# Antibody variants against an Asgard DUF5666 domain

A lysine on a target strand, ringed by acidic antibody side chains, was the most distinctive residue of the starting site. The target was a DUF5666 domain-containing protein from the Asgard group, and the binder was an antibody Fv. All structures and binding effects, however plausible, were computed rather than measured.

Target sequence: MKKFRGSITATKLSDLAEDDVQFGFITIKSDTDEKALEVKVDNYTEYDSLEPGEYVEVEYETLGNTDVIVARKITHLSKE

Starting Fv: VH: QVQLQQSGAELMNPGASVKISCKSTGYKFKKYWMEWVKQRPGHGLEWMGEINPGNGNTNHNEKFKGKAIFTADASSNTAYMELSSLTSEDSAVYYCARDDLGEFPFIDYWGQGTLVTVSA VL: DVLMTQTPLSLPVSLGDQASISCRSSQTLLFINGNTYVEWYLQKPGQSPKLLIYKVSNRFSGVPDRVSGSGSGTDFTLKISRVEAEDLGVYYCFQMRVASSTFGGGTKLEIK

Backbone model:
Amino acid sequence: MKKFRGSITATKLSDLAEDDVQFGFITIKSDTDEKALEVKVDNYTEYDSLEPGEYVEVEYETLGNTDVIVARKITHLSKE
Amino acid sequence: QVQLQQSGAELMNPGASVKISCKSTGYKFKKYWMEWVKQRPGHGLEWMGEINPGNGNTNHNEKFKGKAIFTADASSNTAYMELSSLTSEDSAVYYCARDDLGEFPFIDYWGQGTLVTVSA
Amino acid sequence: DVLMTQTPLSLPVSLGDQASISCRSSQTLLFINGNTYVEWYLQKPGQSPKLLIYKVSNRFSGVPDRVSGSGSGTDFTLKISRVEAEDLGVYYCFQMRVASSTFGGGTKLEIK
């Protein structure tokens, strides 16, 4: 499980009709360099909220033998 | 058969507002984002922004924040774009296009375009 | 935001020629999975744009083998190995990103 820390800068999220669970993609921009992570959010992703401007740590992995990166846990951080 | 049918051409006065419709058939409307694209005569394509018709979430090209408002009506499978405070710079063909949010987003189908002409 | 610069603006050809169109982005946002999301569209006269290539090099359904895409980093290329009349029109590159996407300026492929 890999980790990436930064601020959510963009979201492109849809709801699953029957579960009211969000799926789609978010972009996290690093707080220390110019790197960005675009990662999939699905119904197995643990998170509280996904709003632009939130500072987070994303735990992610490559989905099977695909080139898709999926978030497993998104933890809100305090900027201190 | 996926089809995006846009409303007809509009001739508008400066300072007015116009609302363009994009009616979807042949697929599950709420499953796909709708993209909006501008094309001025003699200019290229310009991405304006997008809407999730299921929850109303939008993303804008910064250039078009305050100019364009995106909405959707899931009961009629129709997406809308409203342009405000029209000027001659807004005279263009506007396209809606479907975005397949599968493994990664890509635009696969386009509407026929709606010509907006703003009188001088 | 990312600027996509296409060259040339106009590409006059004879039927049967090879054609090569360049697209350069103003920055690389290096995605950790190594993927780059660049698309190519063709707009024929009087028609809506149509997708040709997605994810740099993948042909969309129905696109002939003579159309190919390549590139990495900031430099991307569309090639047509033998231009046919149906290939004429304006080609656009497009960088697809979450919530922030940009077209190139376009390249008109036309008969000499």

Numbering runs sequentially along each chain. HC and LC mark the antibody's heavy and light chains; residues without a chain label belong to the target. Initially, Lys12 formed salt bridges with HC Glu35, Glu50 and Asp99, while LC CDR-L1 lay against Leu37, Glu38 and Ile69.

## 1. HC Asn57Gln

HC Asn57Gln was predicted to leave binding about unchanged. This CDR-H2 position had made no steady contact, and the longer glutamine reached a hydrogen bond with Thr11. Such a bond may merely replace one with water. The starting design remained the current lead.

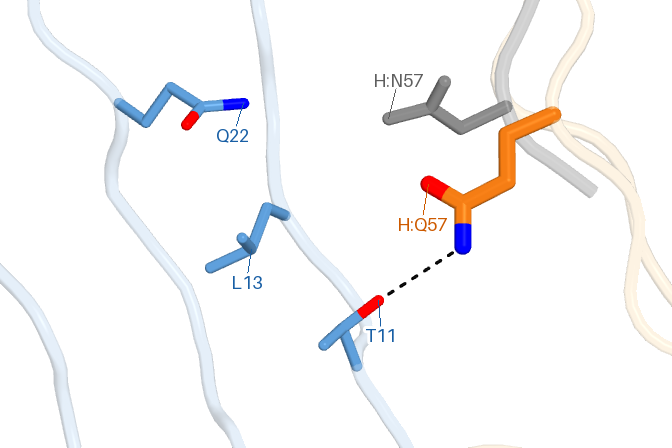
HC Asn57Gln near Thr11, Leu13 and Gln22, with the old side chain gray, the new one orange and target residues blue. Here and below, any dashes link polar atoms that lie close in one sampled model; the text follows the consensus of the predictions, so the two can differ.

## 2. LC Arg97Tyr

The LC Arg97Tyr variant brought no predicted gain or loss and was set aside. In CDR-L3, arginine had only grazed Glu38, whereas tyrosine packed against Ala36. LC Phe31 and HC Glu103 also gained packing, without evident benefit.

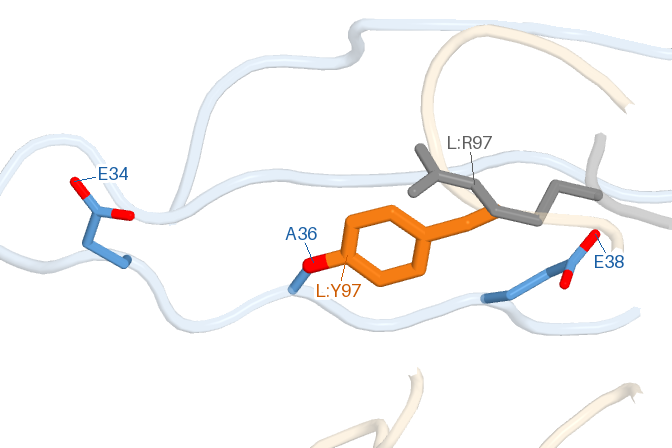
LC Arg97Tyr near target Glu34, Ala36 and Glu38.

## 3. HC Glu50Asp

Between the current lead and HC Glu50Asp, the lead was the better predicted binder and was retained. The CDR-H2 glutamate had both packed against Lys12 and paired with its charge. With aspartate, no reliable binding arrangement emerged. The charge was preserved, so the shorter reach was the likely problem.

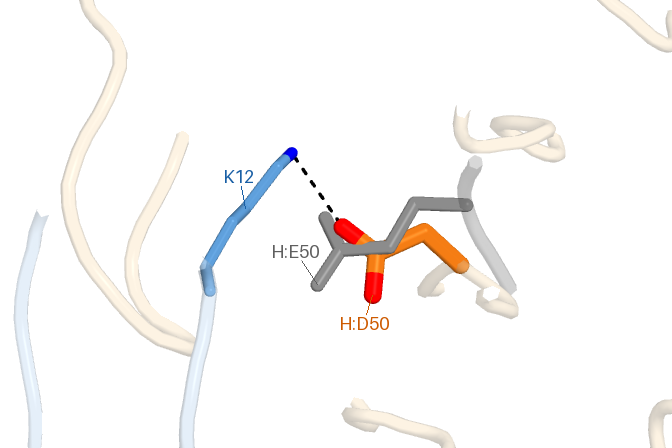
HC Glu50Asp with target Lys12.

## 4. LC Phe31Tyr

Swapping in LC Phe31Tyr gave a stronger predicted binder, which became the current lead. The CDR-L1 ring still packed against Glu38 and now met Ala36 too. LC Leu30 and Ile32 gained backbone hydrogen bonds with Ala36, and LC Ile32 packed against Lys35. Tyrosine may have helped seat the loop along this strand, although no hydrogen bond was attributed to its hydroxyl.

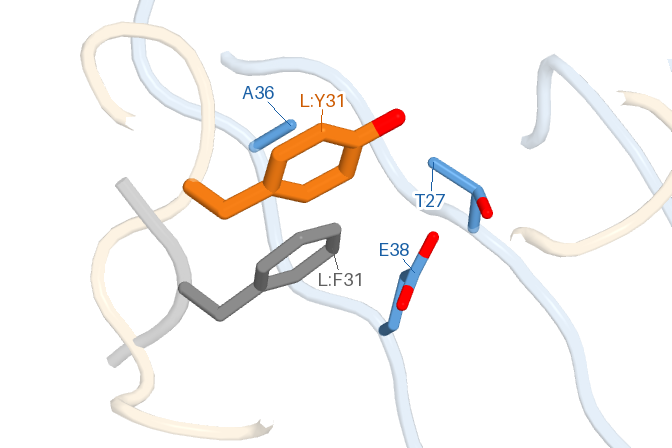
LC Phe31Tyr near target Thr27, Ala36 and Glu38.

## 5. HC Pro105Arg

HC Pro105Arg was expected to weaken binding and was not kept. Arginine preserved this CDR-H3 position's packing against Phe25 and added a salt bridge with Glu38. However, LC Leu30 lost its backbone hydrogen bond with Ala36, suggesting that the new ion pair came at the expense of the CDR-L1 fit.

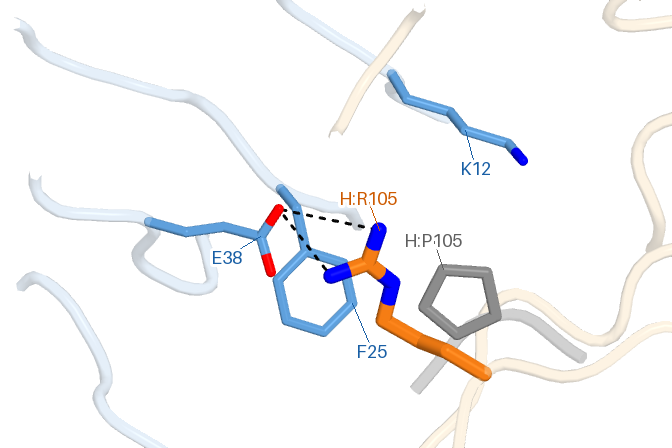
HC Pro105Arg near target Lys12, Phe25 and Glu38.

## 6. HC Gly102Asp

The HC Gly102Asp variant bound worse in the model and was dropped. Glycine had lightly brushed Phe25 and Lys40; aspartate brushed only Lys40, forming no salt bridge. CDR-H2 gained contacts with Ser14 and Asp15, so the contacts did not explain the decline. CDR-H3 may have needed glycine's backbone freedom.

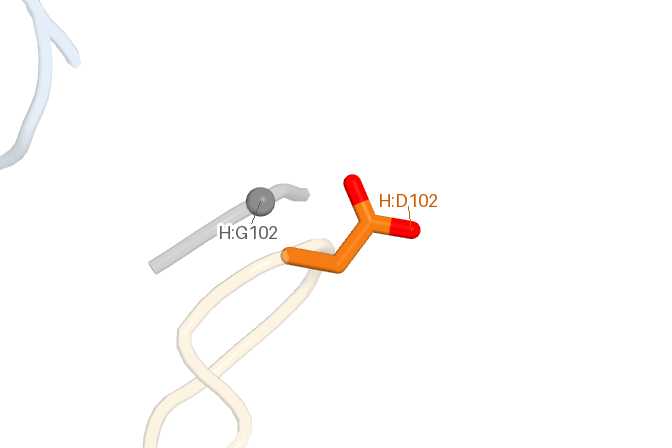
HC Gly102Asp, with no target residue close enough to be drawn.

## 7. HC Leu101Thr

Of the current lead and HC Leu101Thr, the prediction favored the lead, which stayed. From CDR-H3, leucine had packed against Lys12, Leu13, Gly24 and Phe25. Threonine kept only the Lys12 packing and hydrogen-bonded to Ser14. That bond apparently could not repay the lost nonpolar coverage.

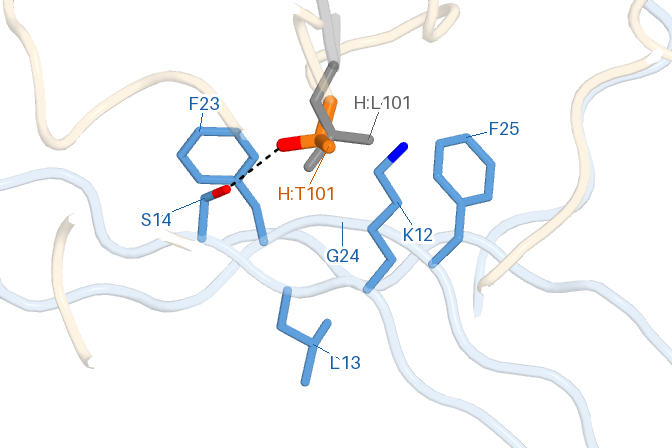
HC Leu101Thr among target Lys12, Leu13, Ser14, Phe23, Gly24 and Phe25.

## 8. LC Leu30Ile/Lys55Arg

Introducing LC Leu30Ile/Lys55Arg strengthened predicted binding, and both mutations entered the current lead. Isoleucine kept the backbone hydrogen bond with Ala36, added one with Glu34 and packed against Lys35. Neighboring LC Leu29 settled against Lys29, Glu34 and Ala36. In CDR-L2, arginine preserved lysine's salt bridge with Asp67. Beta-branched residues favor extended backbones, which could explain the longer strand pairing, but this variant did not separate the two mutations.

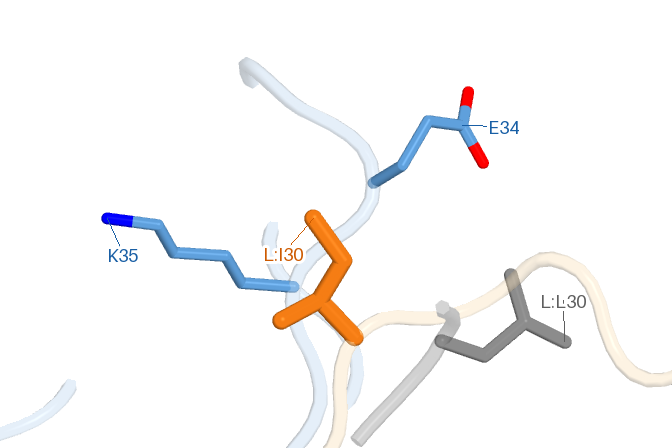
LC Leu30Ile beside target Glu34 and Lys35.

## 9. LC Asn35Arg

LC Asn35Arg was computed to make little difference to binding and was not adopted. The CDR-L1 asparagine had just skirted Asp67 and Val68, while arginine packed against Asp67 and formed a salt bridge. LC Arg55 already paired with that carboxylate, so another cation may have been redundant.

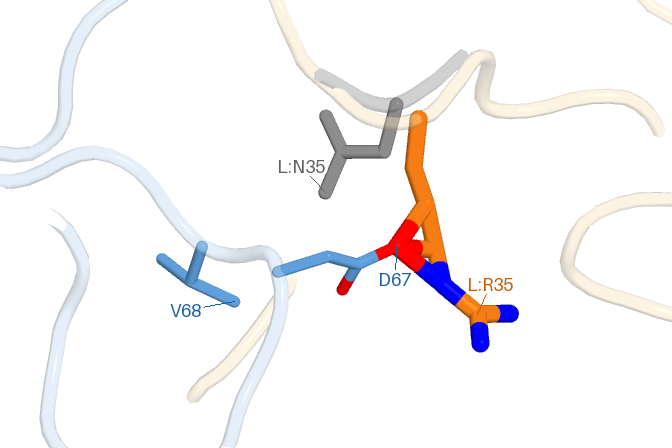
LC Asn35Arg near target Asp67 and Val68.

## 10. LC Arg97Asn

The LC Arg97Asn variant was a far poorer predicted binder and was discarded. In the current lead, this arginine formed a salt bridge with Glu38; with asparagine, the complex could not be placed with confidence. Losing the bridge may have mattered, although tyrosine had been tolerated in the starting design, where that bridge was absent.

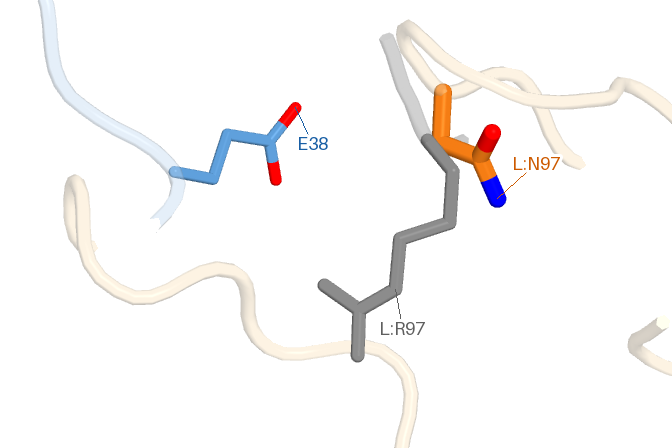
LC Arg97Asn with target Glu38.

## 11. LC Tyr31Asp

Compared with LC Tyr31Asp, the current lead was by far the better predicted binder and was kept. Tyrosine had packed against Ala36 and Glu38, whereas aspartate made only glancing contact with them and Ile69. LC Leu29 also lost its packing. Removing the ring and placing a negative charge near Glu38 probably both unsettled the loop.

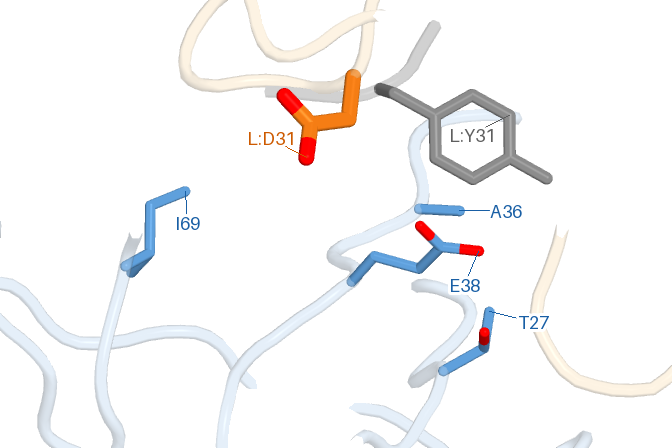
LC Tyr31Asp near target Thr27, Ala36, Glu38 and Ile69.

## 12. LC Asn33Ile/Tyr37Arg

Substituting LC Asn33Ile/Tyr37Arg left an about equally good predicted binder, and neither CDR-L1 mutation was carried forward. Asparagine had packed against Ile69; isoleucine instead met Phe4 and Leu37 and made backbone hydrogen bonds with Ala36 and Glu38. Arginine retained tyrosine's Phe25 packing and added a salt bridge with Glu38. LC Tyr31 gained a backbone bond with Ala36, but LC Leu29 lost its packing, suggesting a shifted loop that traded one set of contacts for another.

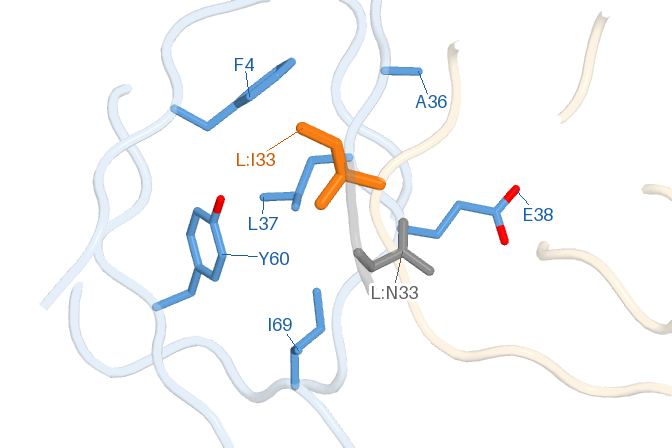
LC Asn33Ile among target Phe4, Ala36, Leu37, Glu38, Tyr60 and Ile69.

## 13. HC Pro105Arg

In this background, HC Pro105Arg was predicted to strengthen binding, and it joined the current lead. As in variant 5, arginine kept proline's Phe25 packing and formed a salt bridge with Glu38, though here it lay close to the like-charged Lys12. This time the CDR-L1 backbone bonds survived, and LC Arg55 gained packing against Val68. The intervening LC Leu30Ile/Lys55Arg pair may have secured the light chain enough to accommodate it.

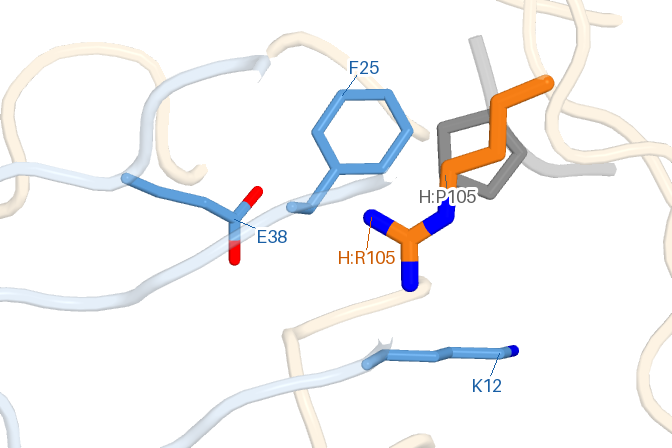
HC Pro105Arg with target Lys12, Phe25 and Glu38.

## 14. LC Ile30Leu

The LC Ile30Leu variant showed a large predicted loss and was dropped. Isoleucine had bonded to the backbone of Glu34 and Ala36 and packed against Lys35; leucine held no steady contact. Farther away, HC Trp33 and Asn52 lost hydrogen bonds to the Leu13 backbone, and HC Gly102 lost its bond to Lys40, although CDR-H2 found other contacts. This lone reversion suggested that beta-branching here helped position the whole Fv.

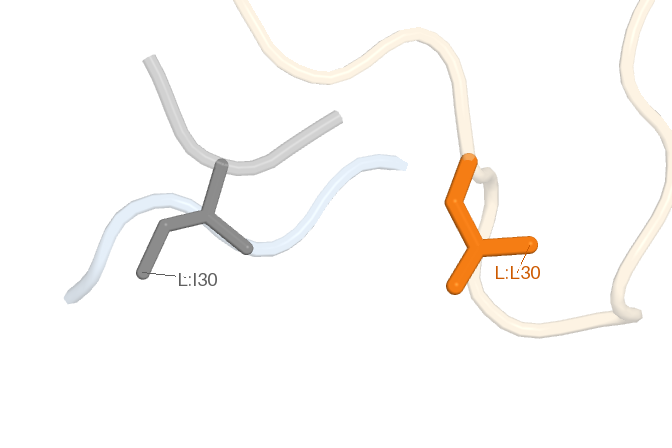
LC Ile30Leu, with the old binder laid onto the new pose and no target residue near enough to draw.

## 15. LC Ile32Glu/Arg55Lys

Of the current lead and LC Ile32Glu/Arg55Lys, the lead was predicted to bind much better and was retained. Isoleucine had packed against Phe4 and Leu37 and bonded to the backbone of Ala36 and Glu38; glutamate kept only the Ala36 bond. Lysine maintained the Asp67 salt bridge but lost the Val68 packing. A carboxylate at a hydrophobic patch was a plausible cause, though neither mutation was tested alone.

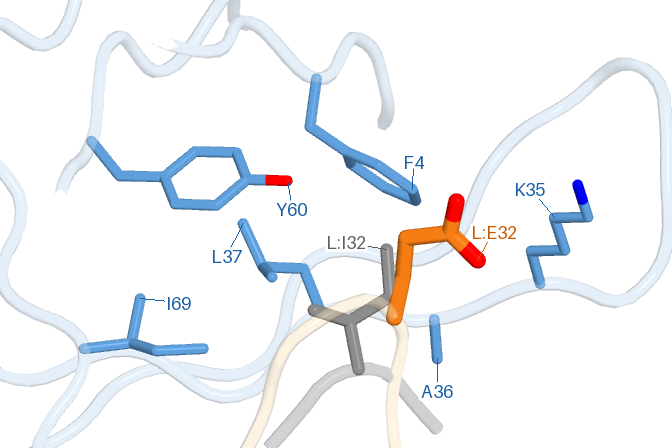
LC Ile32Glu near target Phe4, Lys35, Ala36, Leu37, Tyr60 and Ile69.

## 16. HC Lys31Arg/LC Ile30Leu

Swapping in HC Lys31Arg/LC Ile30Leu produced a much weaker predicted binder, which was not kept. In CDR-H1, both lysine and arginine only grazed Ser14 and Phe23. Leucine retained the Lys35 packing and Ala36 bond but lost the Glu34 bond, and LC Leu29, Tyr37 and Val98 each lost some packing. Given variant 14, the leucine was probably sufficient to explain the decline.

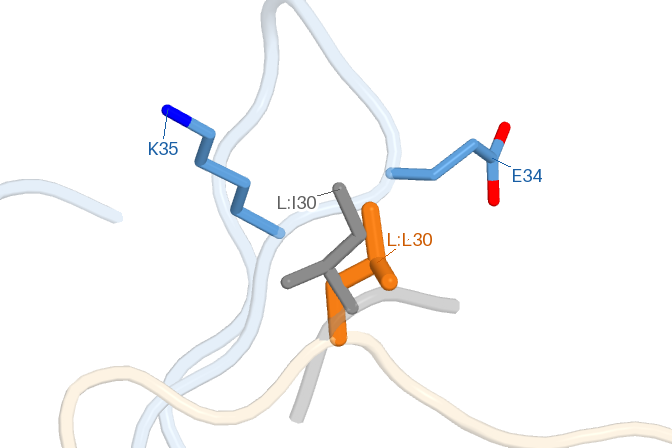
LC Ile30Leu beside target Glu34 and Lys35.

## 17. LC Arg97Phe

LC Arg97Phe was expected to weaken binding greatly and was discarded. Arginine had only a marginal contact with Glu38 in this lead, and phenylalanine had no steady contact. Despite gains elsewhere in CDR-L1, LC Leu29 and Ile30 lost their hold on Glu34, and LC Ile30 left Lys35. Together with the tyrosine and asparagine results, this suggested that arginine indirectly supported the extended CDR-L1 pairing, which the starting design lacked.

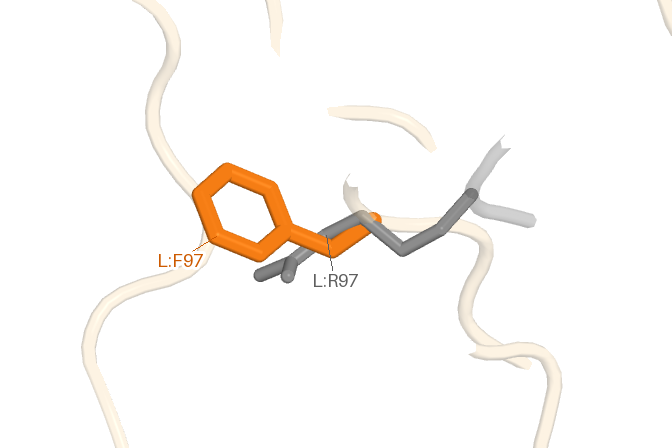
LC Arg97Phe, with the old binder laid onto the new pose and no target residue within drawing range.

## What the target favored

The best design was variant 13, carrying HC Pro105Arg and LC Leu30Ile/Phe31Tyr/Lys55Arg. It was predicted to bind far better than the starting Fv, with moderate confidence in the modelled interface.

Final Fv: VH: QVQLQQSGAELMNPGASVKISCKSTGYKFKKYWMEWVKQRPGHGLEWMGEINPGNGNTNHNEKFKGKAIFTADASSNTAYMELSSLTSEDSAVYYCARDDLGEFRFIDYWGQGTLVTVSA VL: DVLMTQTPLSLPVSLGDQASISCRSSQTLIYINGNTYVEWYLQKPGQSPKLLIYRVSNRFSGVPDRVSGSGSGTDFTLKISRVEAEDLGVYYCFQMRVASSTFGGGTKLEIK

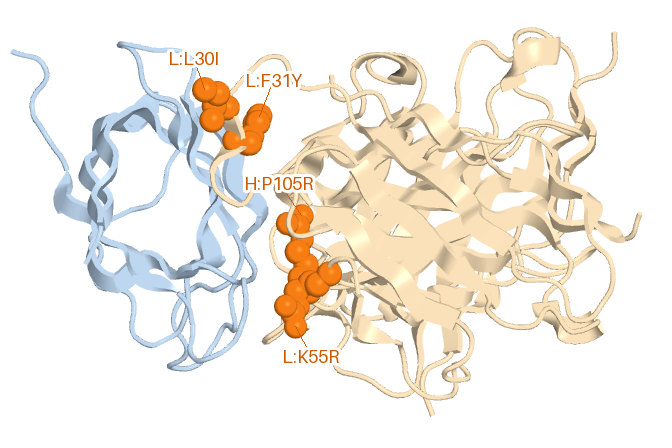
The final complex, with the target pale blue, the binder pale orange and side chains differing from the start as orange spheres.

The predictions favored an acidic pocket for Lys12, formed by HC Glu35, Asp99 and a full-length glutamate at HC 50, with HC Trp33 alongside. Nearby, they favored leucine at HC 101 to cover Phe25 and glycine at HC 102.

They also favored CDR-L1 pairing with the target backbone from Glu34 to Glu38, with beta-branched isoleucine at LC 30, tyrosine at LC 31 and probably a hydrophobic residue at LC 32 facing Phe4 and Leu37. Around this pairing, the best model had a cation at LC 55 for Asp67, arginine retained at LC 97, and arginine at HC 105 for Glu38, which helped only after the light-chain changes.

The predictions argued against shortening HC Glu50 or Leu101, placing acids in the LC 31–32 stretch, restoring leucine at LC 30, or replacing LC Arg97 once the pairing had formed. An added hydrogen bond or salt bridge was not by itself enough to improve predicted binding, particularly when CDR-L1 lost contacts in exchange.